Designing a minibinder against a thioredoxin family protein

The starting design is a 63-residue minibinder that lays a loop and its third helix against the target, a thioredoxin family protein from Gammaproteobacteria.

Target sequence: MKIWIATVFILLSNTTFANVIKWNEDKINWWSYEKGLQIAEQEKKPILLVFYANWCGASKRYGKVFYDQEVVDLSKKFIMIKVNVNEEEELSLEYGVRYIPMTLFLDSQSNIQTDMRSSSSEHPFNLNEENPKELLRLMKKVQYKLNEIPSKPKVILMND

Starting design: MSEPRRKAKELLERYRRMSPSQKEAYLRRMGLGPADFDIDPEEETDEELEEFYRFFEEARRRQ

The predicted pose of the binder on its target:
Amino acid sequence: MKIWIATVFILLSNTTFANVIKWNEDKINWWSYEKGLQIAEQEKKPILLVFYANWCGASKRYGKVFYDQEVVDLSKKFIMIKVNVNEEEELSLEYGVRYIPMTLFLDSQSNIQTDMRSSSSEHPFNLNEENPKELLRLMKKVQYKLNEIPSKPKVILMND
Amino acid sequence: MSEPRRKAKELLERYRRMSPSQKEAYLRRMGLGPADFDIDPEEETDEELEEFYRFFEEARRRQ
Repeated sequence: MKIWIATVFILLSNTTFANVIKWNEDKINWWSYEKGLQIAEQEKKPILLVFYANWCGASKRYGKVFYDQEVVDLSKKFIMIKVNVNEEEELSLEYGVRYIPMTLFLDSQSNIQTDMRSSSSEHPFNLNEENPKELLRLMKKVQYKLNEIPSKPKVILMND
Repeated sequence: MSEPRRKAKELLERYRRMSPSQKEAYLRRMGLGPADFDIDPEEETDEELEEFYRFFEEARRRQ
């Protein structure tokens, strides 16, 4: 009976071809979207939000950027959230995700910081996936913007 | 070949046959980037290829 042997071989082949991106989960505490928003508000921390797909080669390379030690160290000042676009289709639509990987920075009140952009004008939230320099620059820029310039209370401004 | 794998390979083949200027126009129209076609179908499971195809179909529908 050769069918039994073929079945075992197929199962072994499937395990060797799985391409699940690793985001340095041993060193970086990644939150789910809903819980991450809650924790960010409670701890008054900015958010780094990544949209990705496991089949995406650029996403696979980008995941390796998060192994950089300076990225790991800075990540402790952020609430880190990653979203698989195939698992969270409606959420991805709400954020207007049309290209991946996509990185957004939010303040602790979940306001998108649209000025935190890649040097590319056509894909401003597709950060360099081959080295950490651009990600580090933006993480530091967010820290400067949000830690040294407190959010203005809207009630005081009475802008309606 | 499975249906998801066939569909993904057909989509990739159509994209790969485009000239550089055709790719640029296509990506702009679809609201996509070249990274969205950065996939090796021989390294992915049928489930992942179905996810790739679904991502593309959603981008297409929003045009």

In the binder's loop, Asp36 and Asp38 hydrogen-bond to the target's backbone, and Glu44 pairs with the target's Lys60. The binder's Ile39, Glu44, Phe52 and Phe55 gather around the target's Trp55, while its Arg54 forms a salt bridge with the target's Glu89.

All structures and binding effects here are computed predictions, not measurements. Every replacement is made in the binder, on the best design so far, called the incumbent.

1. Does changing aspartate 38 to glutamate help, hurt or make no difference? It is predicted to be about neutral. The loop residue Asp38 rests on the target's Gly57, hydrogen-bonds to the backbone of Gly57 and Ala58, and forms a salt bridge with Arg61. Glutamate keeps the charge on a longer arm, but this design has no reliable pose, so we cannot say which contacts survive. The starting design remains the incumbent.

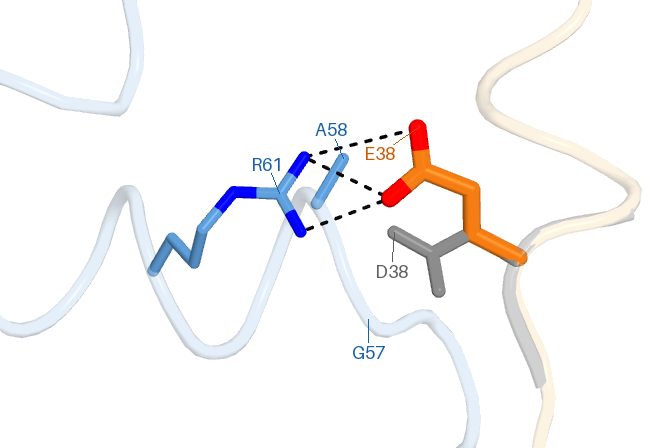
Aspartate 38 to glutamate beside the target's Gly57, Ala58 and Arg61, with the old side chain gray, the new one orange and target residues blue. Dashes in these pictures mark polar contacts in a single prediction; the text goes by what most predictions agree on, which may be fewer bonds.

2. Suppose we change glutamate 44 to arginine and phenylalanine 52 to tryptophan. Is binding predicted to drop? Yes, it is. Both original residues lie against the target's Trp55, and Glu44 also pairs with its Lys60. Arginine may repel that lysine, and tryptophan may crowd the helix face, but the pose is uncertain and neither replacement can be singled out. Neither is kept.

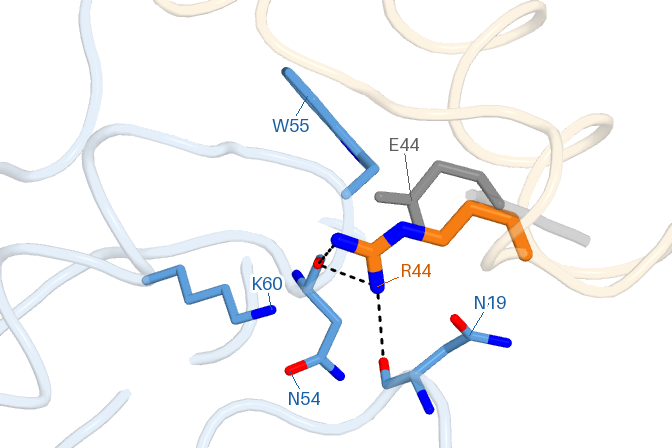
Glutamate 44 to arginine, with the target's Asn54, Trp55 and Lys60.

3. With alanine 35 to serine and isoleucine 39 to valine, is the design a poorer binder than the incumbent? No, it is predicted to be far better. In the loop, Ala35 only grazes the target, whereas serine's hydroxyl allows a hydrogen bond to the backbone of the target's Ile100. Val39 packs against the target's Trp55, as isoleucine does. The new bond is a plausible source of the gain, though the replacements are not tested apart. Both enter the new incumbent.

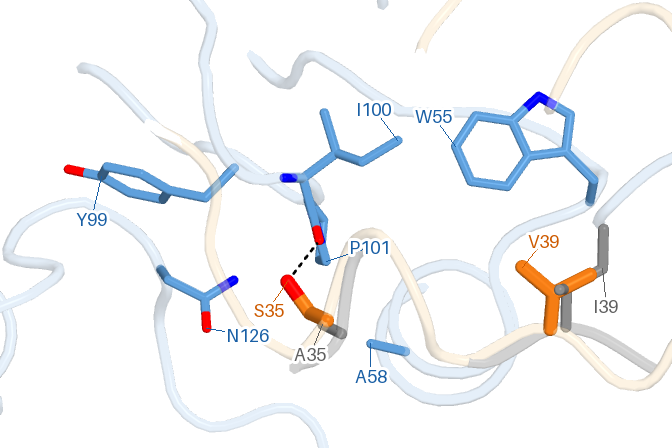
Alanine 35 to serine and isoleucine 39 to valine, with the target's Trp55, Ile100 and Asn126.

4. How does a design with aspartate 38 to threonine and glutamate 51 to leucine stack up against the incumbent? It falls far behind in predicted binding. Threonine cannot reproduce Asp38's salt bridge with the target's Arg61, and leucine puts a hydrocarbon where the helix residue Glu51 meets the target's polar Asn86. Either could be costly, and no dependable pose emerges to settle the matter. The incumbent stands.

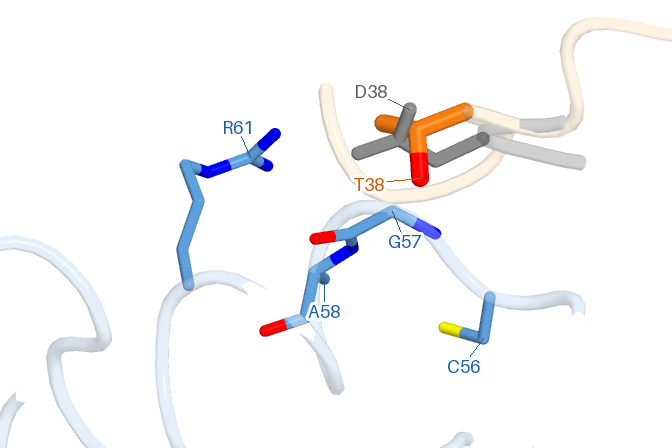
Aspartate 38 to threonine, laid onto the earlier design's pose near the target's Gly57, Ala58 and Arg61.

5. What happens when the binder carries aspartate 36 to glutamine and phenylalanine 55 to leucine? Predicted binding deteriorates sharply. Asp36 leans on the target's Tyr99 and hydrogen-bonds to its Ile100 backbone, while Phe55, on the third helix, covers the target's Trp55 and Val85. Glutamine is longer and uncharged, and leucine lacks a flat ring, so both patches may suffer. The new contacts cannot be assigned with confidence, and the pair is dropped.

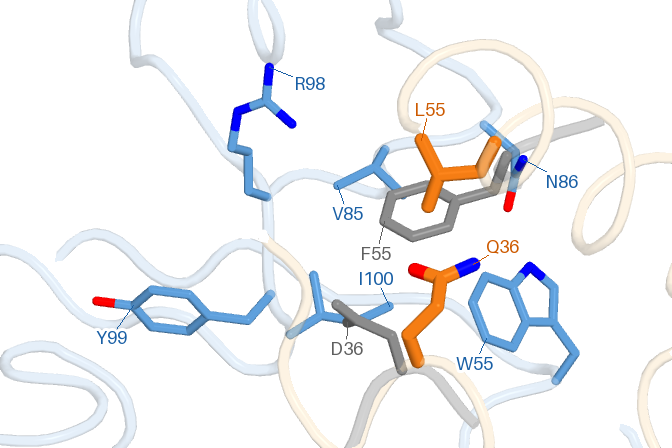
Aspartate 36 to glutamine and phenylalanine 55 to leucine, with the target's Trp55, Val85, Tyr99 and Ile100.

6. Does changing leucine 32 to phenylalanine and serine 35 to glutamate hurt binding? Yes, badly, according to the prediction. The loop residue Leu32 only brushes the target's Arg98 and His123, but Ser35 bonds to its Ile100 backbone. A large, charged glutamate may not fit where a small hydroxyl does. With no trustworthy pose and phenylalanine arriving too, that remains a guess. We keep the incumbent.

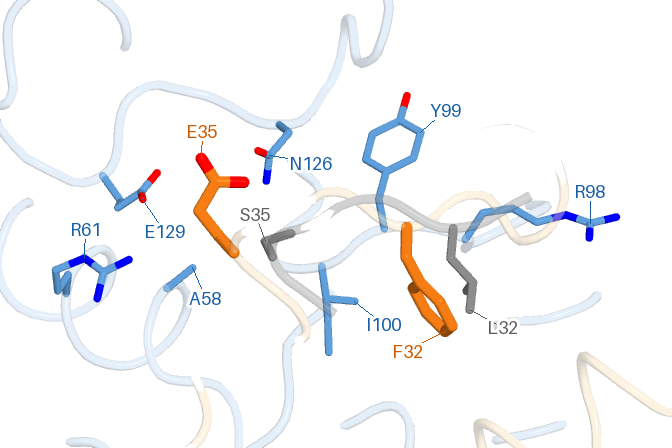
Leucine 32 to phenylalanine and serine 35 to glutamate, laid onto the earlier design's pose near the target's Arg98, Ile100 and Asn126.

7. How would you rate aspartate 36 to tyrosine with phenylalanine 55 to valine: helpful, harmful or neutral? The prediction is very harmful. Tyrosine puts a bulky ring where a compact carboxylate meets the target's backbone at Ile100, and valine offers much less surface to the target's Trp55 and Val85. Either might explain the loss, though the model cannot place this design confidently. It is set aside.

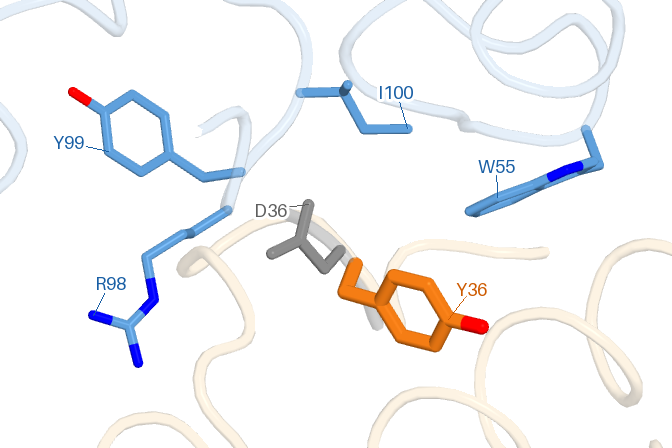
Aspartate 36 to tyrosine, with the target's Arg98, Tyr99 and Ile100.

8. Assume we introduce aspartate 38 to leucine and phenylalanine 55 to valine. Is binding expected to fall? Yes, steeply. Leucine's side chain can neither hydrogen-bond to the target's Ala58 nor pair with its Arg61, and valine again removes the ring beside the target's Trp55. The pose is unresolved and the blame cannot be divided, but only the charge-preserving glutamate has been tolerated at position 38. The incumbent stays.

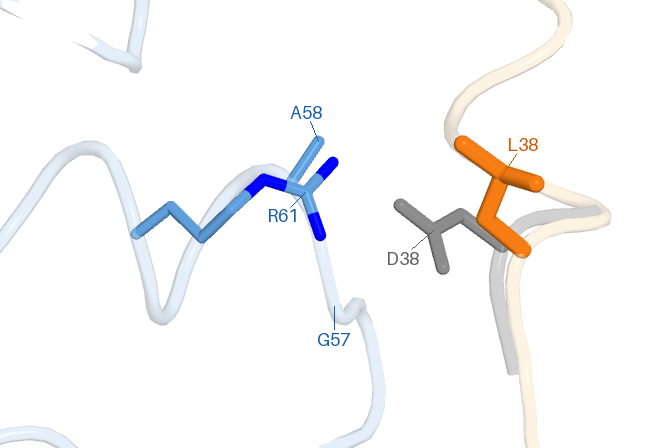
Aspartate 38 to leucine, laid onto the earlier design's pose beside the target's Gly57, Ala58 and Arg61.

9. Do phenylalanine 37 to leucine and threonine 45 to serine make a poorer binder than the incumbent? No, a better one is predicted. Neither residue at loop position 37 makes lasting contact with the target. Thr45 rests against the target's Phe17, whereas the smaller serine merely skims its Asn19. These contacts do not explain the gain. Both replacements are carried into the new incumbent.

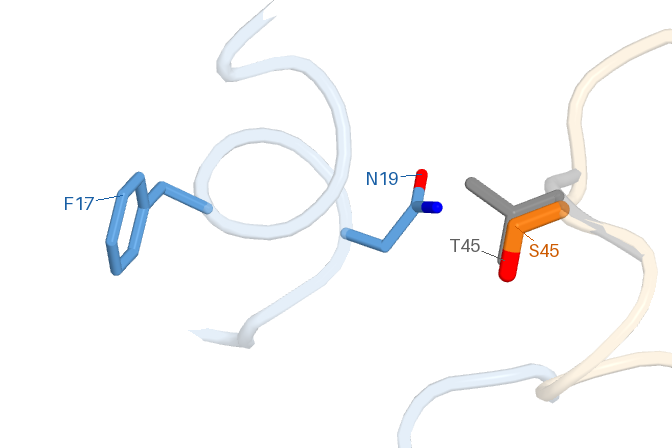
Threonine 45 to serine, with the target's Phe17 and Asn19.

10. Where do aspartate 36 to asparagine and phenylalanine 55 to leucine leave the design relative to the incumbent? Far behind it in modelled binding. Asp36 packs on the target's Tyr99 and bonds to the backbone of Tyr99 and Ile100; asparagine trades all this for a bond to the Arg98 backbone. Leu55 still touches the target's Trp55 but loses Val85. Even these mild substitutions seem to loosen both patches, in unknown shares, and neither is kept.

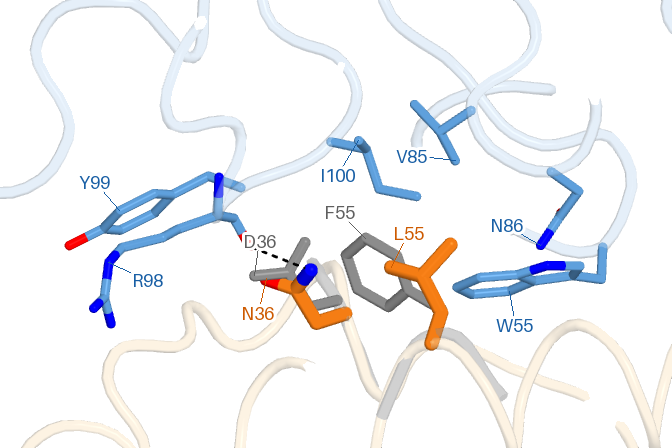
Aspartate 36 to asparagine and phenylalanine 55 to leucine, with the target's Trp55, Val85, Arg98, Tyr99 and Ile100.

11. What becomes of binding with phenylalanine 52 to tryptophan alone? It is predicted to weaken greatly. Phe52 packs from the third helix against the target's Trp55, and the tryptophan design finds no convincing pose. This time the loss belongs to a single replacement. The larger ring probably does not fit, which is also consistent with design 2. Phenylalanine stays.

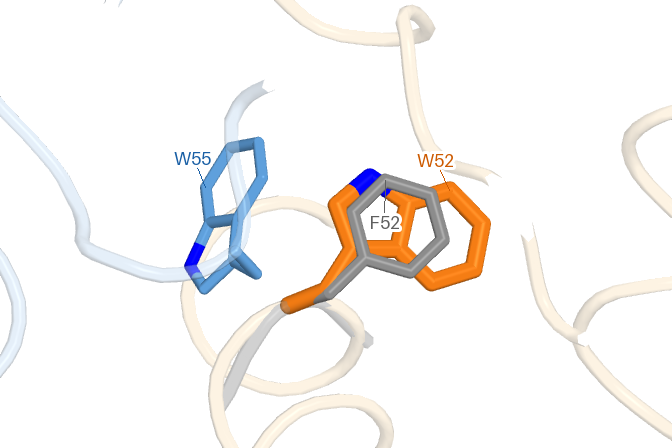
Phenylalanine 52 to tryptophan, beside the target's Trp55.

12. Is binding hurt by serine 35 to methionine and glutamate 44 to valine? Yes, the predicted loss is large. Methionine gives up serine's bond to the target's Ile100, and valine loses Glu44's contacts with the target's Trp55 and Lys60. The binder shifts, and its Asp36 leaves the target's Tyr99 and Ile100 for a salt bridge with Arg61. The loop appears to have slipped from its seat. The incumbent holds.

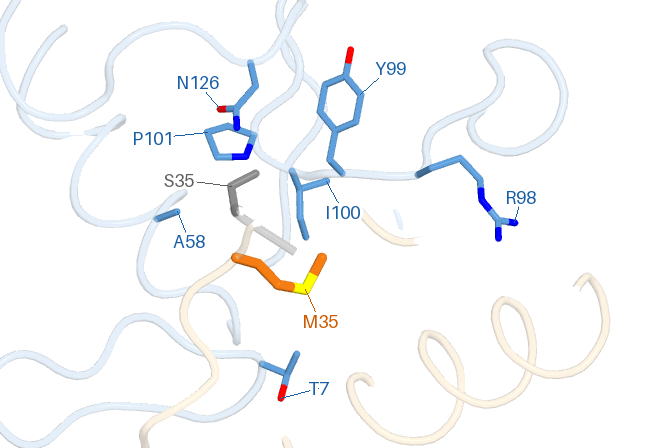
Serine 35 to methionine, with the target's Arg98, Tyr99 and Ile100.

13. Would you call glutamate 43 to aspartate with glutamate 58 to arginine helpful, harmful or neutral? It is strongly harmful in the prediction. Either acid at loop position 43 just grazes the target's Asn19. On the helix, Glu58 lies against the target's Leu93, while arginine instead packs and pairs with its Glu89. The binder's Asp36 also loses its bond to the target's Tyr99 backbone. An attractive new salt bridge is evidently no guarantee, though the cause of so large a loss is unclear. Both replacements are dropped.

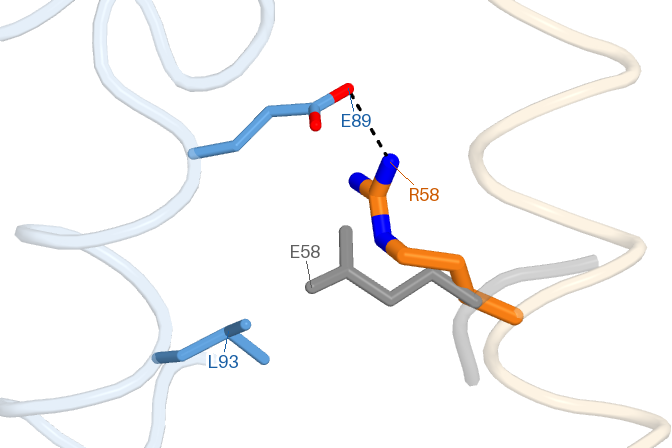
Glutamate 58 to arginine, with the target's Glu89 and Leu93.

14. Imagine serine 35 to leucine together with glutamate 44 to arginine. Is binding predicted to decline? Yes, and by a lot. Leucine cannot make serine's bond to the target's Ile100. Arg44 packs on the target's Trp55 and bonds to its backbone, but forfeits the Lys60 salt bridge. The binder's Asp36 also loses its bond to the target's Tyr99, and its Glu58 leaves the target's Leu93. The lost polar contacts probably outweigh the new one, and the incumbent remains.

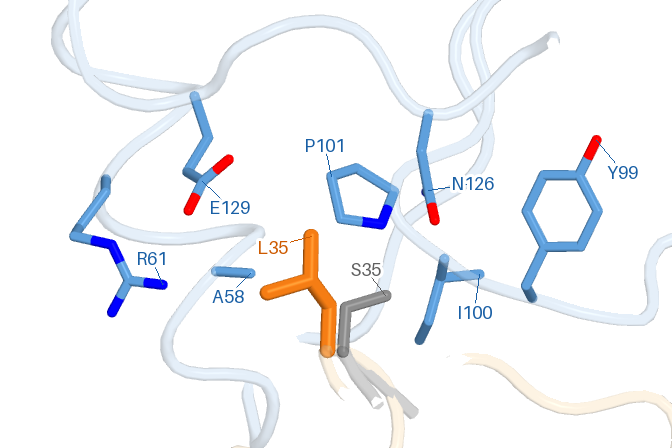
Serine 35 to leucine, with the target's Ala58, Tyr99, Ile100 and Asn126.

15. Is the design with glutamate 43 to glutamine and glutamate 48 to histidine a poorer binder than the incumbent? No, it is modelled as a better one. Gln43 gives up only a glancing contact with the target's Asn19. On the third helix, Glu48 scarcely reaches the target's Asn19, Asn54 and Trp55, whereas histidine packs against them all. Its flat, polar ring plausibly suits this mix of amides and an aromatic, although glutamine may contribute too. This design becomes the incumbent.

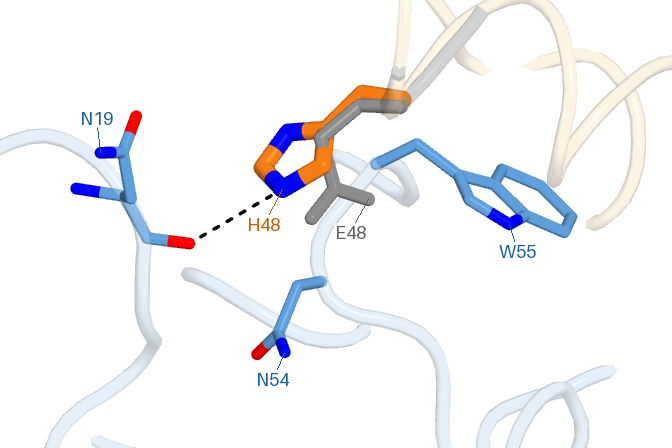
Glutamate 48 to histidine, with the target's Asn19, Asn54 and Trp55.

16. How does glycine 33 to proline with glutamate 44 to tyrosine compare with the incumbent? Predicted binding is far behind. Gly33 makes only fleeting contact with the target's Tyr99 and His123, but proline could restrict the loop's shape. Tyrosine cannot replace Glu44's salt bridge with the target's Lys60. Both explanations are tentative because the pose is poorly defined, and neither replacement is kept.

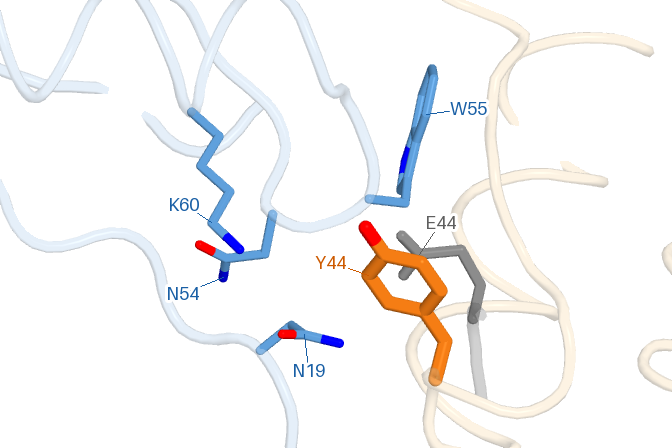
Glutamate 44 to tyrosine, with the target's Asn54, Trp55 and Lys60.

17. What happens to binding when the binder carries phenylalanine 55 to tyrosine? It is predicted to improve. Both rings pack against the target's Trp55, Val85 and Ile100, so the contacts do not reveal what the hydroxyl adds. Together with the leucine and valine designs, this suggests that the site prefers an aromatic ring. Tyrosine is kept.

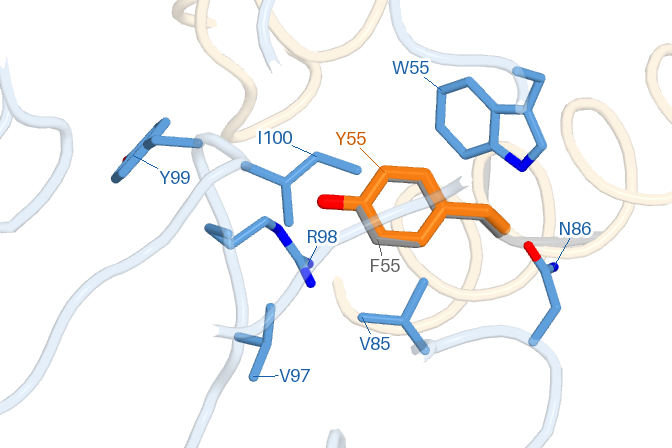
Phenylalanine 55 to tyrosine, with the target's Trp55, Val85 and Ile100.

Design 17 is the best overall, with a confidently modelled interface and far better predicted binding than the start. It carries Ser35, Leu37, Val39, Gln43, Ser45, His48 and Tyr55.

Final design: MSEPRRKAKELLERYRRMSPSQKEAYLRRMGLGPSDLDVDPEQESDEHLEEFYRYFEEARRRQ

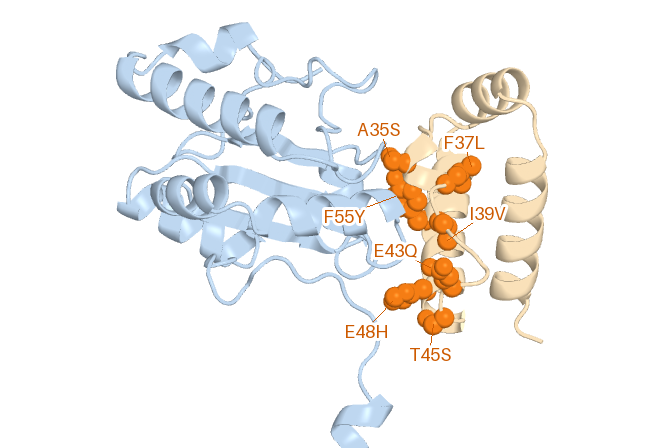
The final complex, with the target pale blue, the binder pale orange and side chains that differ from the start as orange spheres.

What does this target want from a binder? The predictions favor a loop of compact polar side chains against its backbone. The binder's Ser35 bonds to the target's Ile100 and, in the final model, Asn126, while its Asp36 holds the target's Tyr99 and Ile100. They also favor acids at binder positions 38 and 44, facing the target's Arg61 and Lys60.

Around the target's Trp55, the favored arrangement is the binder's Val39, His48 and Phe52, with Tyr55 extending to the target's Val85 and Ile100. Farther along the interface, the binder's Glu51 meets the target's Asn86, and its Arg54 pairs with the target's Glu89.

The predictions argue against large side chains at binder position 35, replacing Asp36, removing the negative charge at 38 or 44, and small aliphatic residues at 55. Those warnings come from paired replacements and are correspondingly tentative. The one isolated by a single replacement is to avoid tryptophan at position 52.